# Shaping a helical minibinder against Plasmodium Mediator subunit 31

Our target was subunit 31 of the Plasmodium Mediator complex, an assembly that helps regulate transcription by RNA polymerase II. The site was a largely helical surface near the end of its chain, rich in tyrosines, which offer both rings to lean on and hydroxyls for hydrogen bonding.

Here is the target: MENKTTDEINEEENKKLLILHKNFKESSFENRLRFECELEFVQSLSNIEYIKYLYENKYFDDKKFLNYLKYLNYWRSKPYIFYIHFPICLYVLEILNDNKVHEYFRNSTSFNNFIYYLKLHWLYFSYQT

And here is the starting binder, 63 residues long: MKFTREEIREEVEKALPLYFRGDPMGFFDFLLSFLAKIGDDEEQDDLFKEVLEEAFEEELKRR

Folding the sequences together gives this model.
């Protein structure tokens, strides 16, 4: 007869889903924490006000931050893409990793034009095909 | 630079398919390039955005 509860089955599935293919020197707990933090951060890129915050605080001038965004590109591929609930965040991630991004952020006018585009994209994203 | 409504509409109509056929980066490049030509001209900026949004809405009615 059945020996597992629904909670036990979900725990096993969660453990399989939390396995990352990365060469990090970390414990299983640290790996899960990193996975959850990175996922939360990547999805926060869907928030235009958060993008404004990052710009105003000079995060896009920080080479370490830009390298971090480059590292996060793995969320655009299987199996990590399956965890994304807000697909527009991956589009934003692609733009932020474009070599032309420094041109978009050169001055407030260029940045405001970029923000205008993100707003348009939010309005019309579902009509793409 | 100064553009007429008709000149803006022509360029927007050429670029709009990039967005709907799955090249949003190409459309993004068009948008930023055109706004850069307009520069600080608020009247031109408002006209461009009005024409662009009209074109988007008309395309949505056709779909």
């Amino acid at each position: 007869m059945e020996n597992k509860t629904t909670d036990e089955i979900n725990e096993e599935e969660n453990k399989k889903l939390l396995i990352l293919h990365k060469n990090f020197k970390e414990s299983s707990f640290e790996n899960r924490l990193r996975f959850e933090c990175e996922l939360e951060f990547v999805q926060s890129l869907s928030n235009i006000e958060y993008i404004k915050y990052l710009y105003e605080n000079k995060y896009f001038d920080d080479k370490k931050f830009l390298n971090y965004l480059k590292y996060l590109n793995y969320w655009r591929s299987k199996p990590y893409i399956f965890y994304i609930h807000f697909p527009i965040c991956l589009y934003v991630l692609e733009i932020l990793n474009d070599n032309k991004v420094h041109e978009y952020f050169r001055n407030s006018t260029s940045f405001n034009n970029f923000i205008y585009y993100l707003k348009l994209h939010w309005l019309y994203f579902s009509y793409q095909t | 630079m100064k553009f007429t409504r008709e000149e803006i509409r022509e360029e927007v109509e050429k670029a709009l398919p990039l967005y709907f056929r799955g090249d949003p980066m190409g459309f993004f490049d068009f948008l930023l390039s055109f706004l850069a030509k307009i520069g600080d001209d608020e009247e031109q900026d408002d006209l461009f955005k009005e024409v662009l949004e009209e074109a988007f809405e008309e395309e949505l009615k056709r779909r």

At the outset, the binder's first helix reached the target between H121 and Q128, its second lay across the stretch from Y91 to Y117, and its third ran along Y116, Y124 and Y127. Each variant was made from the best binder so far, which I'll call the working design, and compared with it. Nothing was measured: every structure and every effect on binding was computed.

## 1. E53N

Let's begin in the binder's third helix, where E53 made a hydrogen bond to target Y116. When it became asparagine, predicted binding went down sharply, and the glutamate stayed. The variant could not be placed on the target with confidence. Asparagine is shorter and uncharged, so it may have failed to reach the tyrosine or to hold it as well.

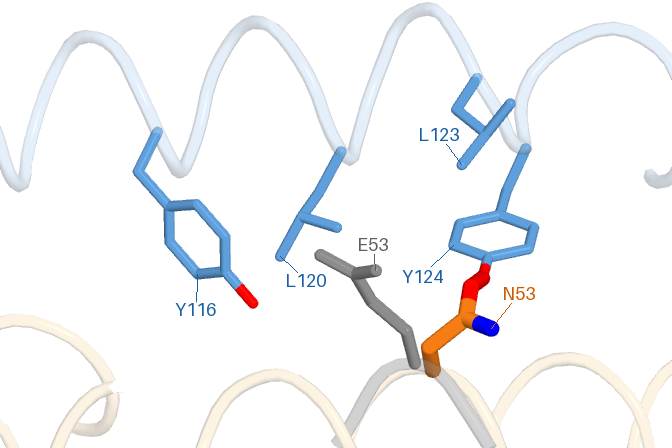
E53N near target Y116, L120, L123 and Y124, with the old side chain in gray, the new one in orange and target residues in blue. Here and below, any dashes link polar atoms that lie close in one sampled model; the text follows the consensus of the predictions, so the two can differ.

## 2. F56T

One turn along, binder F56 rested against target Y124. Threonine here brought a large loss in predicted binding and was set aside. No reliable bound structure emerged, but a small polar side chain would plausibly cover much less of that tyrosine.

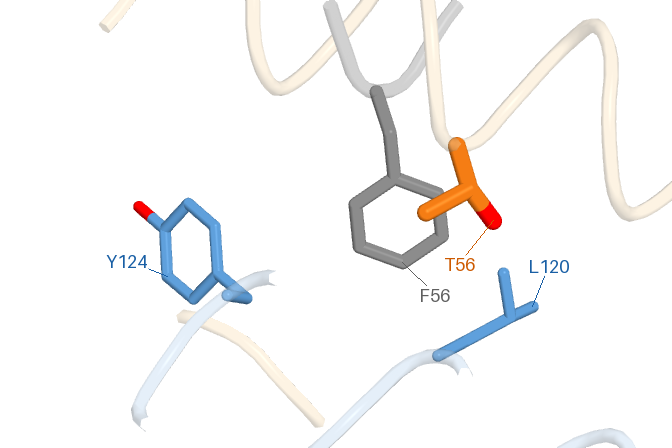
F56T beside target L120 and Y124.

## 3. M25L

In the second helix, binder M25 touched target I95. With leucine in its place, the modelled interaction was essentially undisturbed, so methionine remained. Leucine met target E94 as well as I95, suggesting that a similarly sized hydrophobic side chain could do the same job.

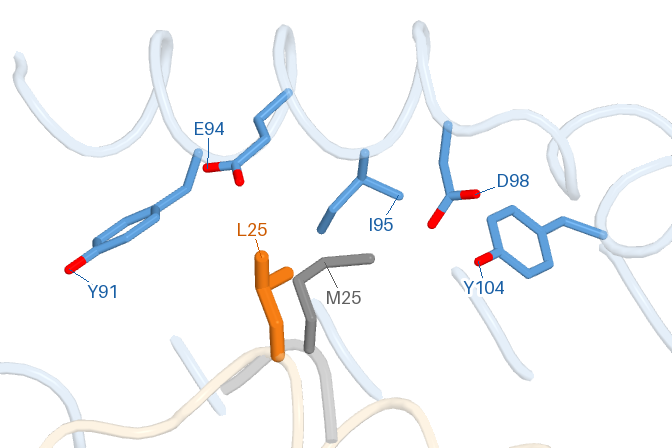
M25L among target Y91, E94, I95, D98 and Y104.

## 4. F56Y

Back at binder F56, this replacement added a hydroxyl to the ring that leaned on target Y124. Carrying F56Y, the binder was severely impaired in predicted binding relative to the working design, which kept phenylalanine. There was no trustworthy complex to inspect. Perhaps the hydroxyl lacked room, or would have been buried without a partner.

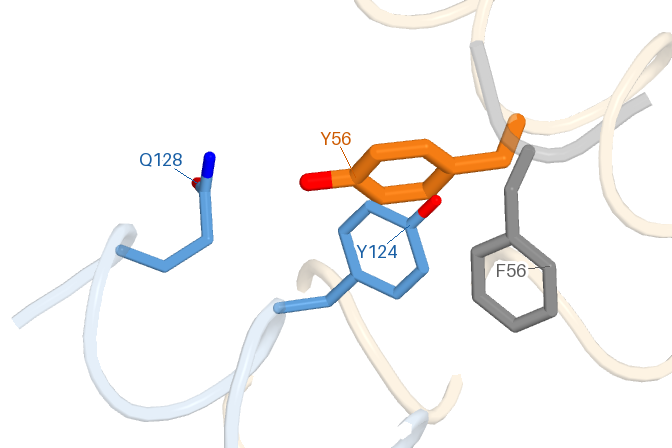
F56Y with target Y124 and Q128.

## 5. L52Y

Binder L52, also in the third helix, lay against target Y116. The L52Y variant showed reduced predicted binding and was dropped. Its position on the target was uncertain, so I can only suggest that a long, rigid ring fitted poorly in the leucine's space.

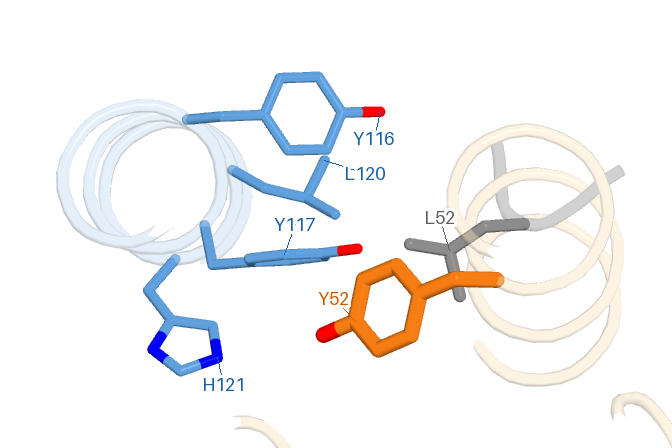
L52Y near target Y116, Y117, L120 and H121.

## 6. K49Y

A turn earlier, binder K49 also lay along target Y116. When tyrosine took its place, predicted binding fell steeply, and lysine was retained. No dependable arrangement of the two chains was found. Lysine offers a flexible hydrocarbon stem and a charged tip, and losing either might have mattered.

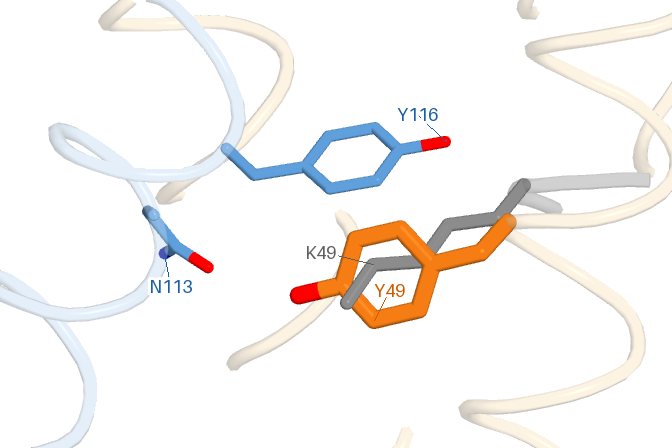
K49Y beside target N113 and Y116.

## 7. L31F

Now to the second helix, where binder L31 touched target Y116 and Y117. Owing to L31F, the predicted interaction was reinforced, and this variant became the working design.

Phenylalanine kept both tyrosines and also reached target N113. Elsewhere, the backbone of binder F20 gained a hydrogen bond to target T129, while binder K49 bonded to N113 and, through its backbone, to Y116. Binder L32 lost touch with N113. The broader ring probably filled this aromatic patch better, although the shifts around it may have contributed.

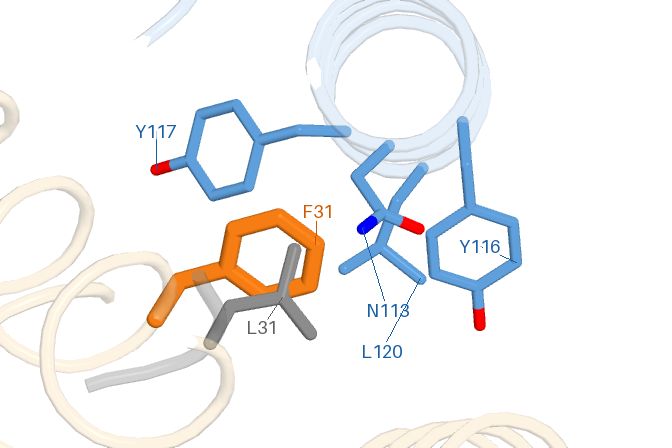
L31F among target N113, Y116, Y117 and L120.

## 8. P24G

Near the start of that helix, binder P24 pressed against target Y91 and bonded to it through the backbone. Carrying glycine there, the binder improved on the working design in predicted binding, so P24G was carried forward with L31F.

The proline's packing was gone, but the backbone made hydrogen bonds to target Y91 and Y117, though the latter did not appear consistently. My reading is that removing the ring let the main chain settle more comfortably against the target.

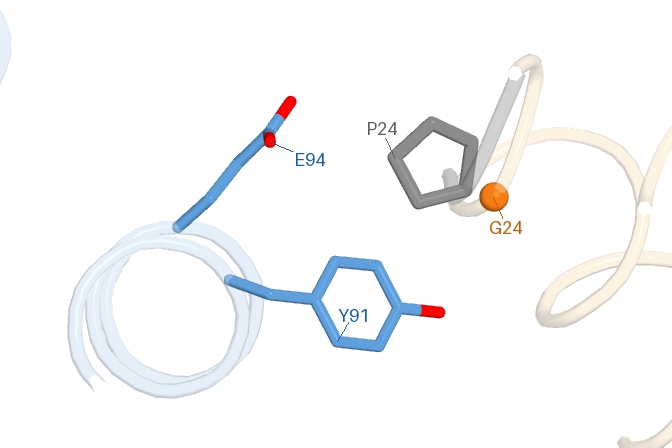
P24G near target Y91 and E94.

## 9. L32M

Binder L32, in the second helix, was by now resting only on target Y104. The L32M variant showed improved predicted binding and became the working design, with L31F and P24G retained.

Methionine held on to Y104 and extended to target S110, N113 and F114, while the backbone bond from binder K49 to target Y116 disappeared. An unbranched, flexible chain can follow a surface that forked leucine cannot, which likely explains the wider reach.

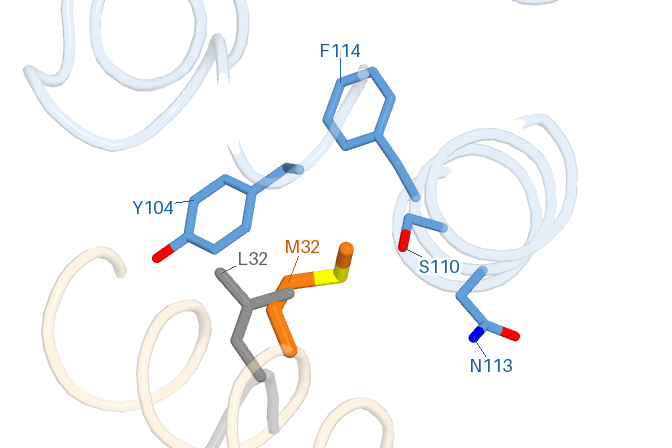
L32M among target Y104, S110, N113 and F114.

## 10. M25A

In this working design, binder M25 stretched across target E94, I95 and D98. When it was trimmed to alanine, predicted binding went down a long way, and the replacement was discarded.

Alanine only grazed target Y91 and E94. Binder G24 picked up a backbone bond to target Y117, but binder M32 lost target F114. Recall that leucine had been tolerated here: the position seemed to need hydrophobic bulk more than methionine in particular.

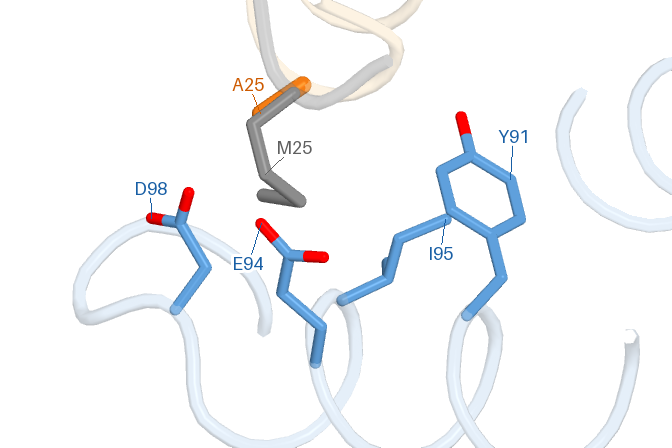
M25A with target Y91, E94, I95 and D98.

## 11. G24Q

Binder G24 held target Y91 through a backbone hydrogen bond. The computed consequence of glutamine here was a loss in binding, so glycine stayed.

Glutamine kept that bond, touched target Y91 and Q128, and added hydrogen bonds to H121 and Q128. Notice that these richer contacts don't explain the result. Taking a flexible polar side chain out of water and fixing it in a tight space may have cost more than it returned.

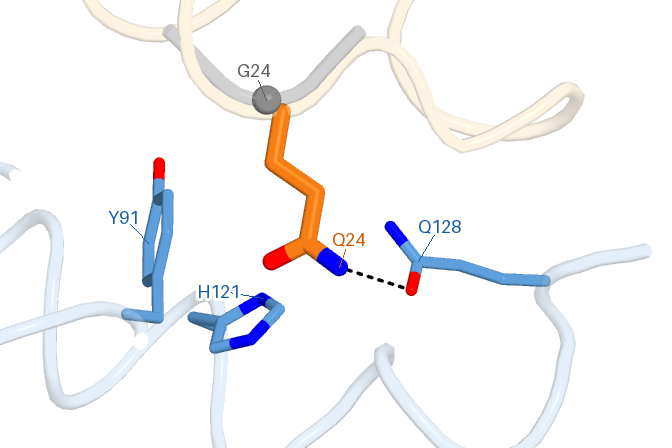
G24Q near target Y91, H121 and Q128.

## 12. F28Y

Binder F28 projected from the second helix into a pocket formed by target I95, Y104, F114 and Y117. With F28Y, the modelled interaction was badly undermined, and phenylalanine was kept.

Tyrosine touched the same residues, although binder M32 lost target F114. That seems too little to account for so large an effect. The likelier cost was burying a hydroxyl in a hydrophobic pocket with no hydrogen bond to repay it.

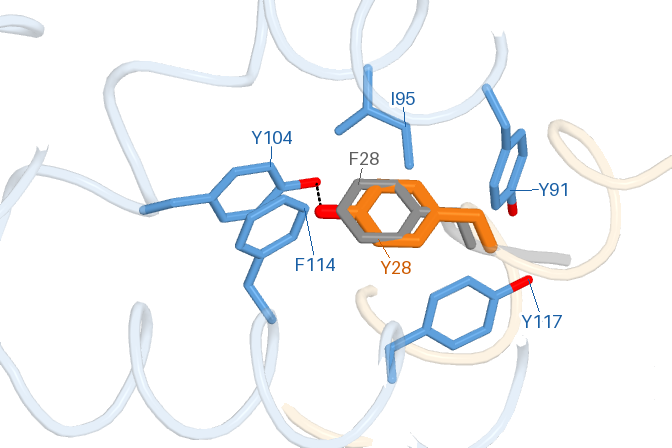
F28Y among target Y91, I95, Y104, F114 and Y117.

## 13. K49Q

By this stage, binder K49 both lay along target Y116 and made a hydrogen bond to N113. Carrying glutamine instead, the binder was impaired in predicted binding, and the working design stood.

Glutamine still touched Y116 but made no bond to N113. Binder F31 also lost N113, and binder M32 lost target S110. Lysine's long reach may have helped seat this whole neighbourhood.

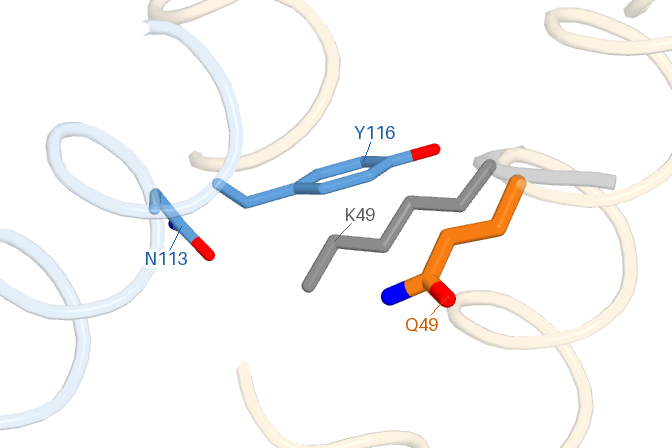
K49Q beside target N113 and Y116.

## 14. K49N

The same binder lysine, spanning target N113 and Y116, was then replaced by asparagine. This variant showed greatly reduced predicted binding and was not kept.

Asparagine touched Y116 and formed a hydrogen bond with it, but the bond to N113 was absent. Again binder F31 lost target N113 and binder M32 lost target S110. Taken with tyrosine and glutamine, this suggested a need for lysine's flexible length, its charge, or both.

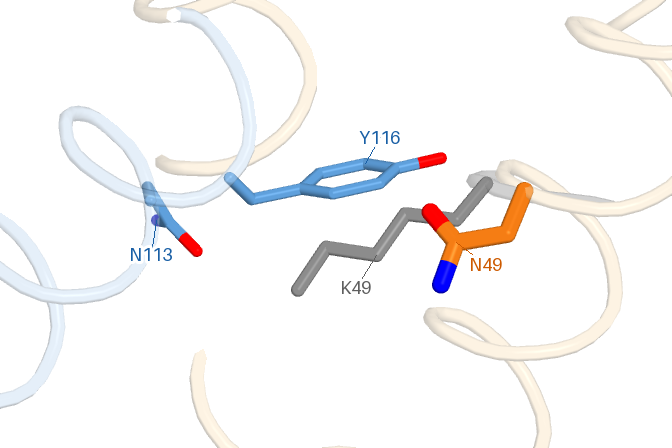
K49N with target N113 and Y116.

## 15. Y19F

Over in the first helix, binder Y19 nestled against target H121, Y124 and Q128. Its hydroxyl bonded to H121 and the backbone of F125, and its own backbone bonded to Q128. When phenylalanine replaced it, predicted binding went down, so tyrosine remained.

The ring kept its neighbours and added target F125, and the backbone bond survived. The hydroxyl's bonds were gone, however, and binder M32 lost target S110 and F114. Compare this with binder position 28: here the hydroxyl had partners, and apparently earned its place.

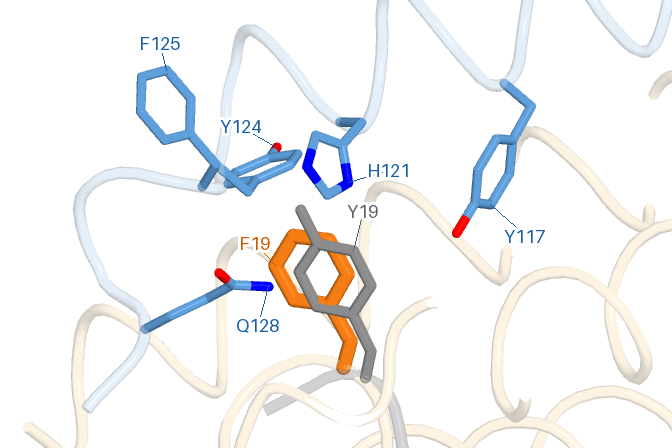
Y19F among target Y117, H121, Y124, F125 and Q128.

## 16. G24I

Next, binder G24, with its backbone bond to target Y91, became isoleucine. The predicted effect on binding was a loss, and glycine was retained. Isoleucine leaned on Y91, but the hydrogen bond vanished. Since proline, glutamine and isoleucine all trailed glycine, a close backbone approach probably mattered more than anything those side chains added.

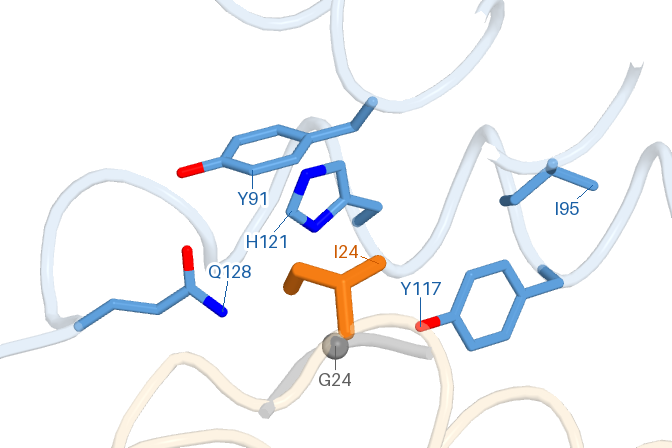
G24I near target Y91, I95, Y117, H121 and Q128.

## 17. F56A

Binder F56 now covered target L120 as well as Y124. With the ring cut back to alanine, the computed interaction was greatly weakened, and the variant was dropped.

Alanine touched target Y124 and F125 but not L120. Binder Y19 and F20 gained contact with F125, and binder E53 with Y124, while Y19 let go of Y124 and Q128. The binder seemed to shift around the gap. Given threonine and tyrosine as well, I infer that this spot suited a large ring with no polar tip.

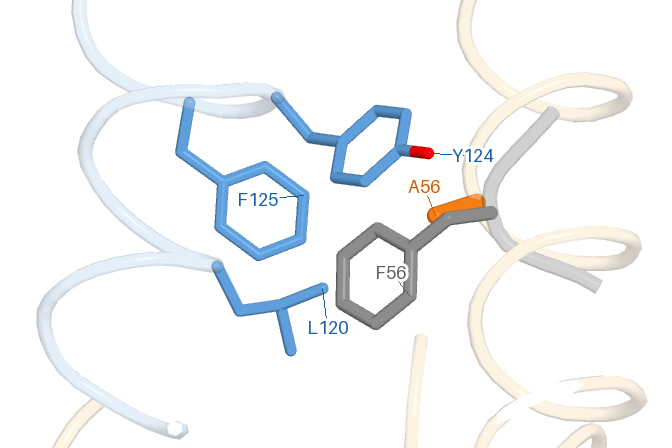
F56A beside target L120, Y124 and F125.

## 18. F27V

In the second helix, binder F27 lay against target Y117. Carrying valine there, the binder fell far below the working design in predicted binding, and phenylalanine stayed. The bound arrangement was too uncertain to read. Valine is short and less suited to helices, so it could have cost both packing and local stability.

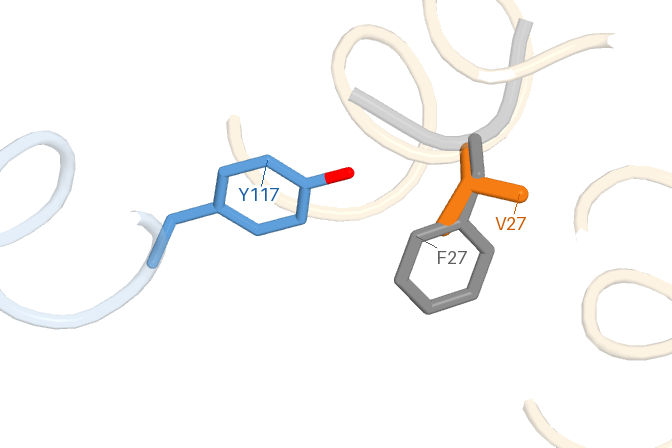
F27V next to target Y117.

## 19. D40K

Binder D40 sat in a loop and made a hydrogen bond to target T109. The D40K variant showed roughly unchanged predicted binding, so aspartate was left in place. Lysine found no lasting partner on the target. The original bond was probably exposed to water and worth little, since even reversing the charge hardly mattered.

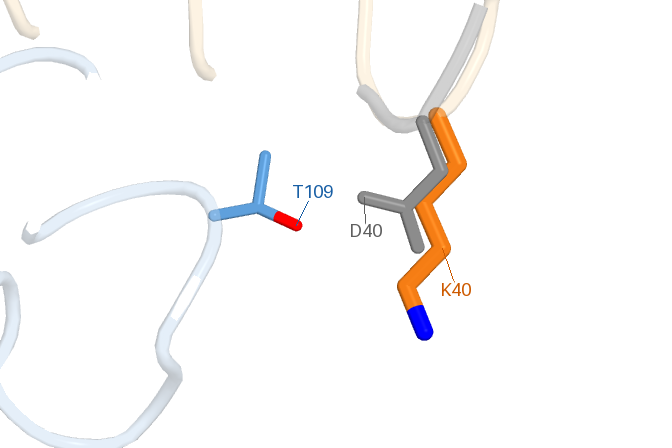
D40K near target T109.

## What this target wants from a binder

The best design overall was P24G/L31F/L32M, predicted to bind far better than the starting binder. All of its replacements lay in the second helix, and each had helped when added.

Here is its sequence: MKFTREEIREEVEKALPLYFRGDGMGFFDFFMSFLAKIGDDEEQDDLFKEVLEEAFEEELKRR

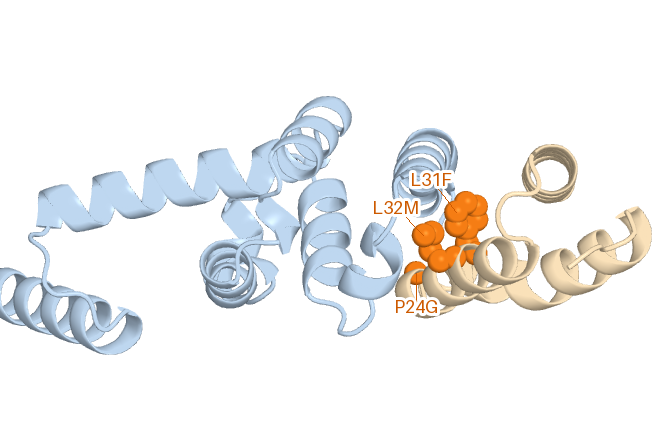
The whole final complex, with the target in pale blue, the binder in pale orange and the P24G/L31F/L32M replacements as orange spheres.

So what should you take away? Along the binder's second helix, the predictions favored a close-fitting hydrophobic face. That meant phenylalanines at 27, 28 and 31 around target Y117, a flexible methionine at 32 reaching Y104 and F114, and methionine or leucine at 25 over I95. At binder position 24 they favored glycine, with its backbone bonded to target Y91.

On the other helices, they favored phenylalanine at 56 against target L120 and Y124, with leucine nearby at 52. They also favored polar groups able to reach particular partners: binder Y19 to target H121 and the F125 backbone, binder K49 to target N113, and binder E53 to target Y116. The binder's loop position 40 appeared more forgiving.

The predictions argued against shrinking the binder's hydrophobic anchors, shortening K49 or E53, putting tyrosine at 49 or 52, and crowding position 24. They also argued against adding a hydroxyl to F28 or F56, where a plain ring was strongly preferred.